# A helical minibinder against a Treponema pyrophosphokinase

A phenylalanine, with a leucine beside it and charged residues around the pair, marks the binding site on 2-amino-4-hydroxy-6-hydroxymethyldihydropteridine pyrophosphokinase from Treponema. The binder is a 66-residue minibinder. All structures and binding effects described here come from computation, not from experiment.

Target sequence: MKNAVVLGLGSNASLCRNGRMLESMHILEKACRALALFIDDMHVSSVYETPPMYVKEQKNFYNMALCGFFGGDPFELLQLTQKVEAEYGRDRLNEIRFGPRSLDIDIELFGDMRIRTDSLEIPHPRLCERAFVLIPMLEILPLCADIQNGTFYENCLKSADGSGIKKFCGPFKIT

Starting binder sequence: VEELIRRVRERLEEVAESTNFSEAYEELFEMMRAIRKSLNKEDRKELAERFIETLRELDEIEERRR

A model of the two together, with the target as the first chain:
Amino acid sequence: MKNAVVLGLGSNASLCRNGRMLESMHILEKACRALALFIDDMHVSSVYETPPMYVKEQKNFYNMALCGFFGGDPFELLQLTQKVEAEYGRDRLNEIRFGPRSLDIDIELFGDMRIRTDSLEIPHPRLCERAFVLIPMLEILPLCADIQNGTFYENCLKSADGSGIKKFCGPFKIT
Amino acid sequence: VEELIRRVRERLEEVAESTNFSEAYEELFEMMRAIRKSLNKEDRKELAERFIETLRELDEIEERRR
Repeated sequence: MKNAVVLGLGSNASLCRNGRMLESMHILEKACRALALFIDDMHVSSVYETPPMYVKEQKNFYNMALCGFFGGDPFELLQLTQKVEAEYGRDRLNEIRFGPRSLDIDIELFGDMRIRTDSLEIPHPRLCERAFVLIPMLEILPLCADIQNGTFYENCLKSADGSGIKKFCGPFKIT
Repeated sequence: VEELIRRVRERLEEVAESTNFSEAYEELFEMMRAIRKSLNKEDRKELAERFIETLRELDEIEERRR
């Protein structure tokens, strides 16, 4: 059985791989292609940029969302997102909390499920506060037929602070 | 699973020598998606690691062709 899923992706650091620098946009695009092997009927949002407001040494954040259908359970999806993160720059053993990250992938929604464990919380507990997730997510929710919470998240966005968030580029072509 | 992965790896080598890289890439991508759809839960986990590695190798090939 397939469930409609929404993932949020973010990047604010370069990754050196095989003697070559991968910039955030390439990191996000490659992550999307890897996820597309496992998520059916995938739609991706535009990429949005948030300038650093509090930590001047950090690069801008680049955020996007994607949706589609996933045939496994939520923990399978978590394992997949963690593998993609590891490939493109998240080392769970050496992660510095709140530091630069080449790639973050969060599961925002998984069907109508509510999951709260030490390793996984769906819907994401801060989703309704995060304009950098809500803006790209709301761009694509109309394309994802089984997700019924659009009005709720539109109302969340009215209260969220989205200042400084601007479209950087249109959606990647993932085919 | 090992036989399916071997077939994917053979196709990867053909993509590396293809005169139309973009078309060969998309055909291999769709082959991998079709294989994923045919497998059970435990095989899909092993597949994810192998397919992500294959995509990384494709990226390296693309970079060398530029």

Binder helices 2 and 3 cover the target's A34, A36, L37 and F38, with salt bridges to surrounding target residues including K30, D40, E76 and E87. Each variant is compared with its parent, the best design up to that point. Substitutions always refer to the binder.

## The end of helix 2 and the hydrophobic patch

K37E reverses the charge of a helix 2 lysine that only grazes target D40. Predicted target engagement is greatly reduced relative to the parent, which is kept. The variant has no reliable pose, so its contacts cannot be read. Losing a positive charge near D40 may contribute, although so faint a contact hardly explains so large a drop.

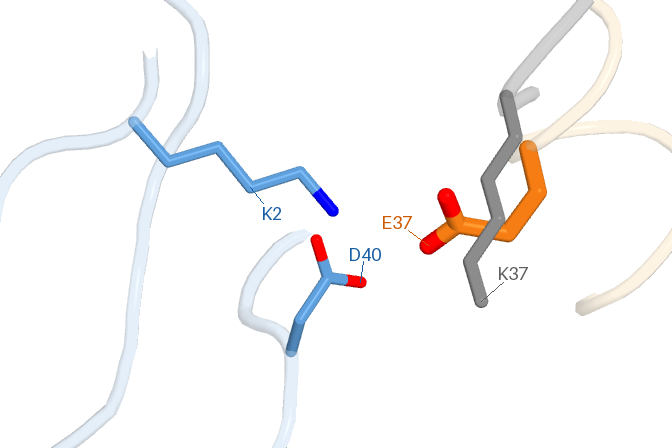
K37E near target K2 and D40, with the old side chain in gray, the new one in orange and target residues in blue. Here and below, any dashes link polar atoms that lie close in one sampled model; the text goes by what most predictions agree on, which may be fewer bonds.

I52M+L55Y alters helix 3, where I52 rests against target E87 and L55 against target A34 and L37. Predicted binding is lower, and the pair is dropped. The model cannot place this binder with confidence. The longer side chains may fit the surface poorly, but this variant cannot separate their effects.

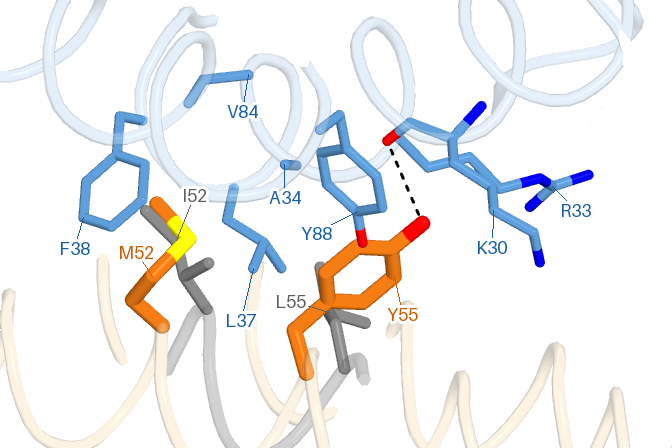
I52M+L55Y with target residues including A34, L37, F38 and V84.

L55Y alone replaces the leucine lying on target A34 and L37. The computed verdict is worsened binding, so the leucine stays. Y55 keeps those contacts and both packs against and hydrogen-bonds to target R33, while binder Y25 loses the same interactions. The tyrosine seems to displace an existing partner of that arginine, and its polar tip may suit the patch less well than leucine does.

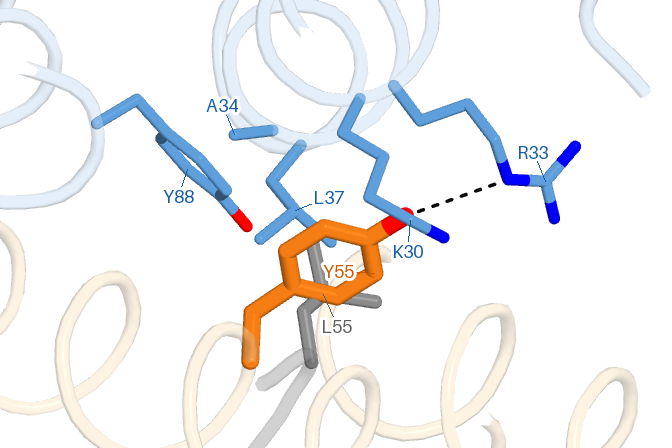
L55Y with target K30, R33, A34, L37 and Y88.

## The polar rim

R44M removes a helix 3 arginine that forms a salt bridge with target E76. In terms of predicted binding, this is a step backward, and the parent stands. M44 finds no lasting contact, and binder R33 loses its hold on target A36 and L37. A neutral side chain cannot pair with E76, which probably accounts for part of the loss.

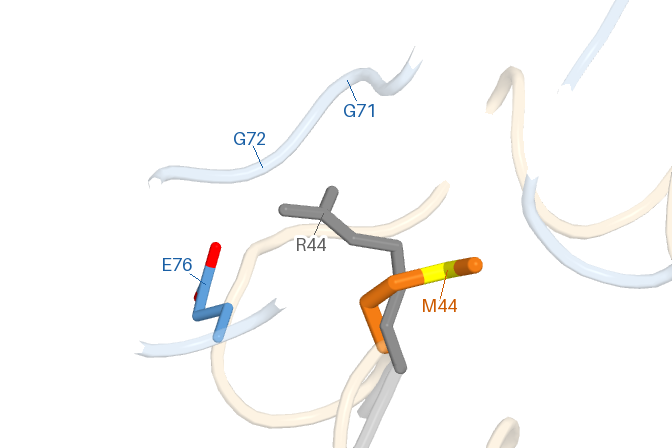
R44M near target G71, G72 and E76.

E60D shortens a helix 3 glutamate that has no persistent contact with the target. On this prediction, binding would be essentially no different, and the substitution is not retained. D60 also stays clear of the target, with some contact changes elsewhere on the helix. Keeping the charge at a position outside the interface plausibly changes little.

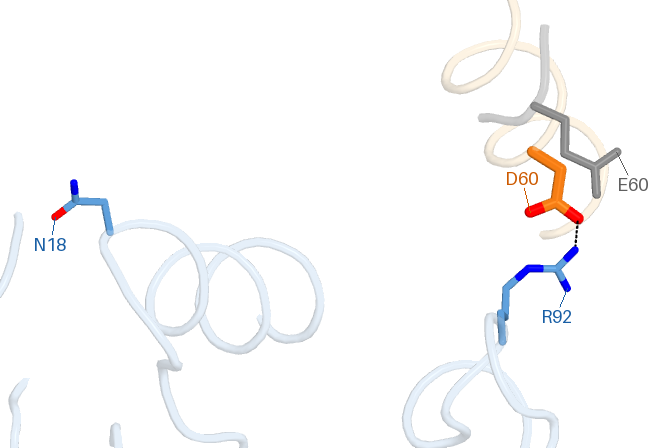
E60D near target N18 and R92.

K37F+E63S replaces the lysine that grazes target D40 and a helix 3 glutamate with no stable target contact. Modelled engagement falls far below that of the parent, which remains in place. Again no dependable pose emerges. Neither substitution is isolated, but two sharp declines now share the loss of K37, suggesting that this lysine supports the binder's shape or charge balance.

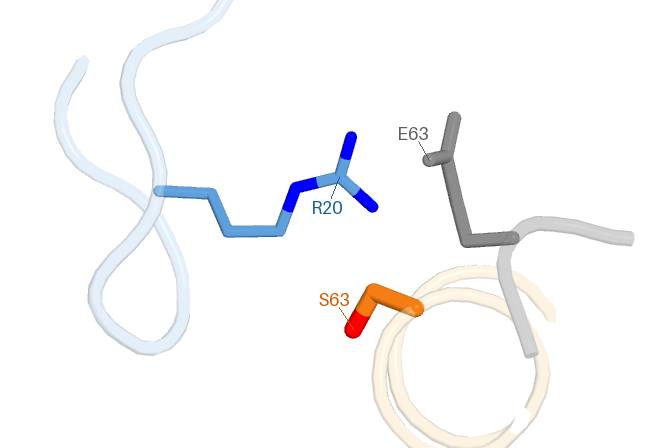
The E63S substitution of K37F+E63S, near target R20.

R33W replaces the binder arginine that hydrogen-bonds to the backbone of target A36 and I39, packs against target L37 and pairs with target D40. Binding is predicted to be lower, so the arginine is kept. W33 lies against target A36, I174 and T175, and the pose shifts. Binder R44 now takes up D40, but binder Y25, F29 and R36 each lose an interaction. The bulky ring probably cannot reproduce the arginine's polar anchoring.

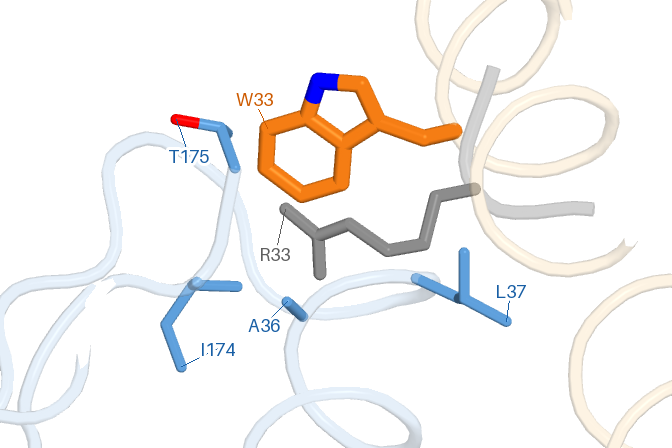
R33W with target A36, L37, I174 and T175, with the old binder laid onto the new pose.

## Helix 3 and the surface around target F38

K41R+F51L changes two residues of helix 3. K41 forms a salt bridge with target D73 and leans on target E76, while F51 only brushes target L37 and F38. The computed verdict is improved binding, and this variant becomes the parent.

R41 has no consistent contact in this model, and L51 remains marginal. Elsewhere, binder K45, I52 and E53 gain packing against target Q79, F38 and K83, respectively, while binder M32 loses target L37 and binder R33 loses its bridge to target D40. Helix 3 may be seated better, but neither substitution can be credited alone.

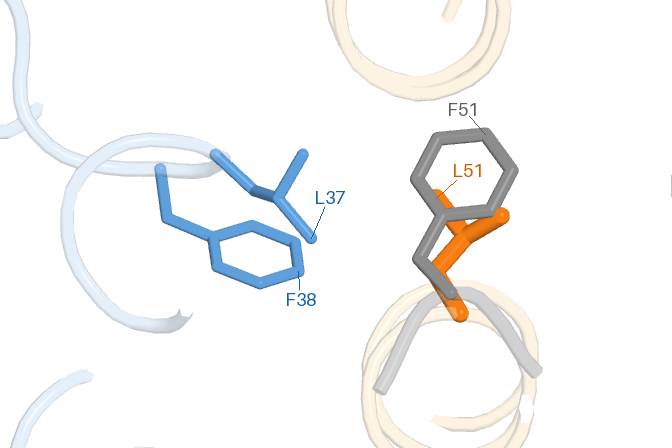
The F51L substitution of K41R+F51L, with target L37 and F38.

L47A trims a helix 3 leucine that makes no sustained contact with the target. In terms of predicted binding, it is an improvement over the parent and is carried forward. A47 is likewise away from the target, but binder M32 regains its contact with target L37. The effect is presumably indirect: alanine favors helices, and its small size may let the binder's helices settle differently.

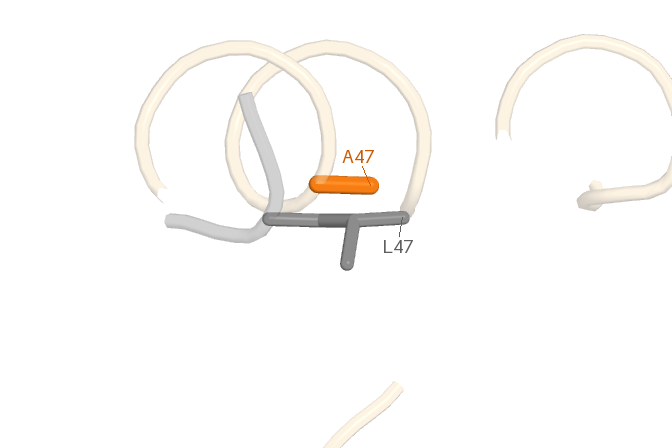
L47A, with no target residue close enough to be drawn.

E53D shortens a glutamate that packs against and pairs with target K83 while lying near the like-charged target E87. The prediction leaves binding about the same, and the parent is unchanged. D53 keeps both the salt bridge and the unfavorable neighbor. It gives up the packing on K83, which binder E49 picks up, and other contacts are traded as well. The preserved charge may matter more here than side-chain length.

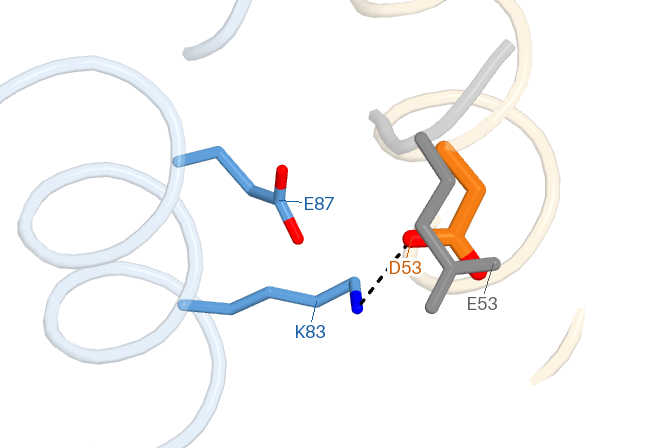
E53D with target K83 and E87.

R36M replaces a helix 2 arginine that hydrogen-bonds to the backbone of target L37, lies on target F38 and forms a salt bridge with target D40. Computed engagement improves, making this variant the new parent. M36 gives up the polar interactions and packs against both L37 and F38, while binder R33 loses its contact with L37. A flexible nonpolar side chain likely covers this hydrophobic pair without the cost of partly burying a charge, so the salt bridge appears dispensable.

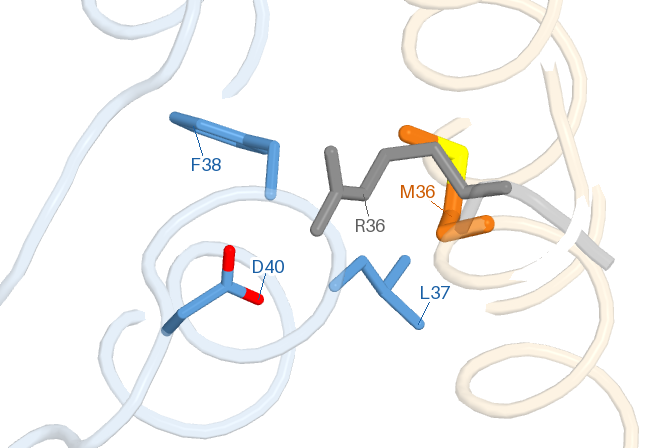
R36M with target L37, F38 and D40.

## The edges and center of the helix 3 face

E63Y puts an aromatic ring in place of a glutamate that, in this parent, skims target R20, L22 and H26. Predicted binding is steady, and the substitution is left out. Y63 makes no lasting contact, and binder L55 loses its packing on target L37. The position seems too peripheral for the ring to find a useful surface.

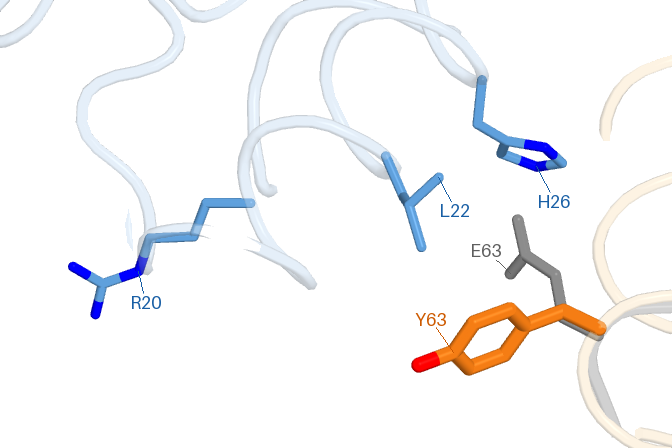
E63Y near target R20, L22 and H26.

M32Y+I52F enlarges two interface residues: M32, which rests on target L37, and I52, which sits among target F38, K83, V84 and E87. The model's verdict is greatly worsened binding, and both are discarded. Y32 still touches L37, and F52 trades V84 for target A34. Binder E49 gains a salt bridge with K83, but binder K45 loses its contacts with target E76 and Q79. The added bulk may lever part of helix 3 away from the target, though either ring could be responsible.

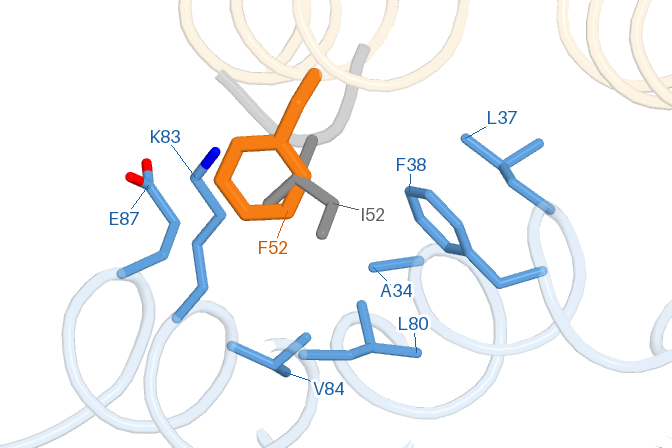
The I52F substitution of M32Y+I52F, with target residues including A34, F38, K83, V84 and E87.

E49D shortens a glutamate that lies just within reach of target L80 and K83. For predicted binding it is a setback, so E49 stays. D49 nevertheless packs against K83 and forms a salt bridge with it, and binder R41 gains a bridge to target D73. These contacts do not explain the decline. Aspartate's lower helix propensity is one possible cause.

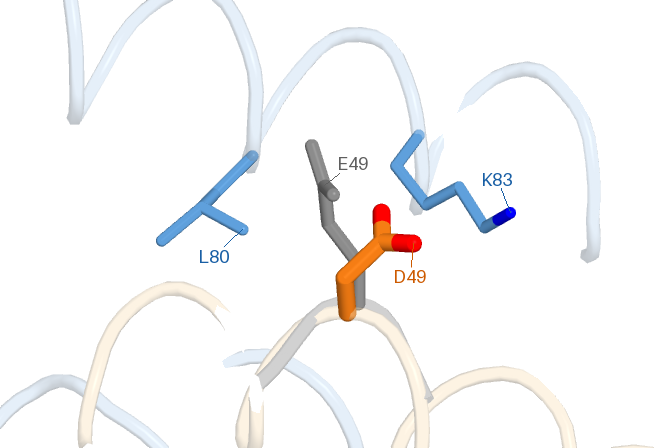
E49D with target L80 and K83.

E63D shortens the glutamate that skims target R20, L22 and H26. On this prediction, binding would be much the same, and the parent is retained. D63 forms a hydrogen bond with H26, which probably adds little at an exposed edge where water competes for both partners.

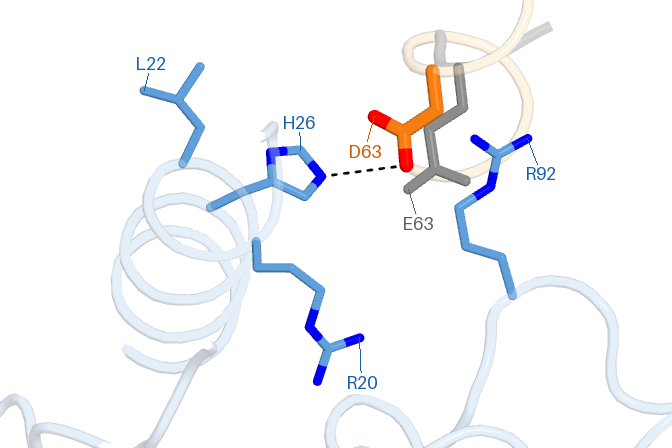
E63D with target R20, L22, H26 and R92.

## The complex and the target's preferences

The best design carries R36M+K41R+L47A+F51L. Its predicted binding is far better than that of the starting binder, and its interface is modelled with confidence.

Final binder sequence: VEELIRRVRERLEEVAESTNFSEAYEELFEMMRAIMKSLNREDRKEAAERLIETLRELDEIEERRR

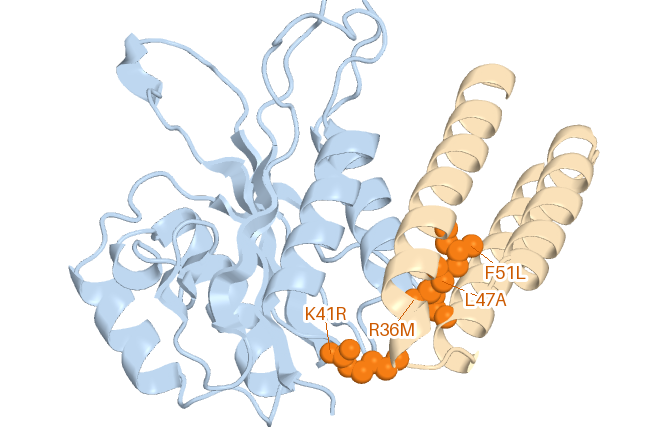
The whole final complex, with the target in pale blue, the binder in pale orange and the side chains that differ from the start as orange spheres.

The predictions favor close nonpolar coverage of target L37, F38 and their neighbors, supplied by binder F29, M32, M36, A48, I52 and L55. Methionine is preferred to arginine at position 36, and leucine to tyrosine at 55. Larger residues at 32 and 52 fare poorly, although they are tested only in combinations. Behind the interface, alanine is favored over leucine at 47, while L51 and R41 are supported only as a pair.

Around this patch, the modelled interface relies on complementary polar side chains. Binder E26 pairs with target R33, binder D59 and E62 with target K30, and binder E53 with target K83. In the final model, binder R41 forms a salt bridge with target E76, and binder K45 hydrogen-bonds to target Q79. Binder positions 53 and 60 accept either acidic residue, and position 63 tolerates aspartate or tyrosine.

The predictions also favor keeping binder R33, K37, R44 and E49, even where their direct contacts are sparse. They argue against adding aromatic bulk to the packed face, and against treating an extra salt bridge or hydrogen bond as sufficient evidence of a better design.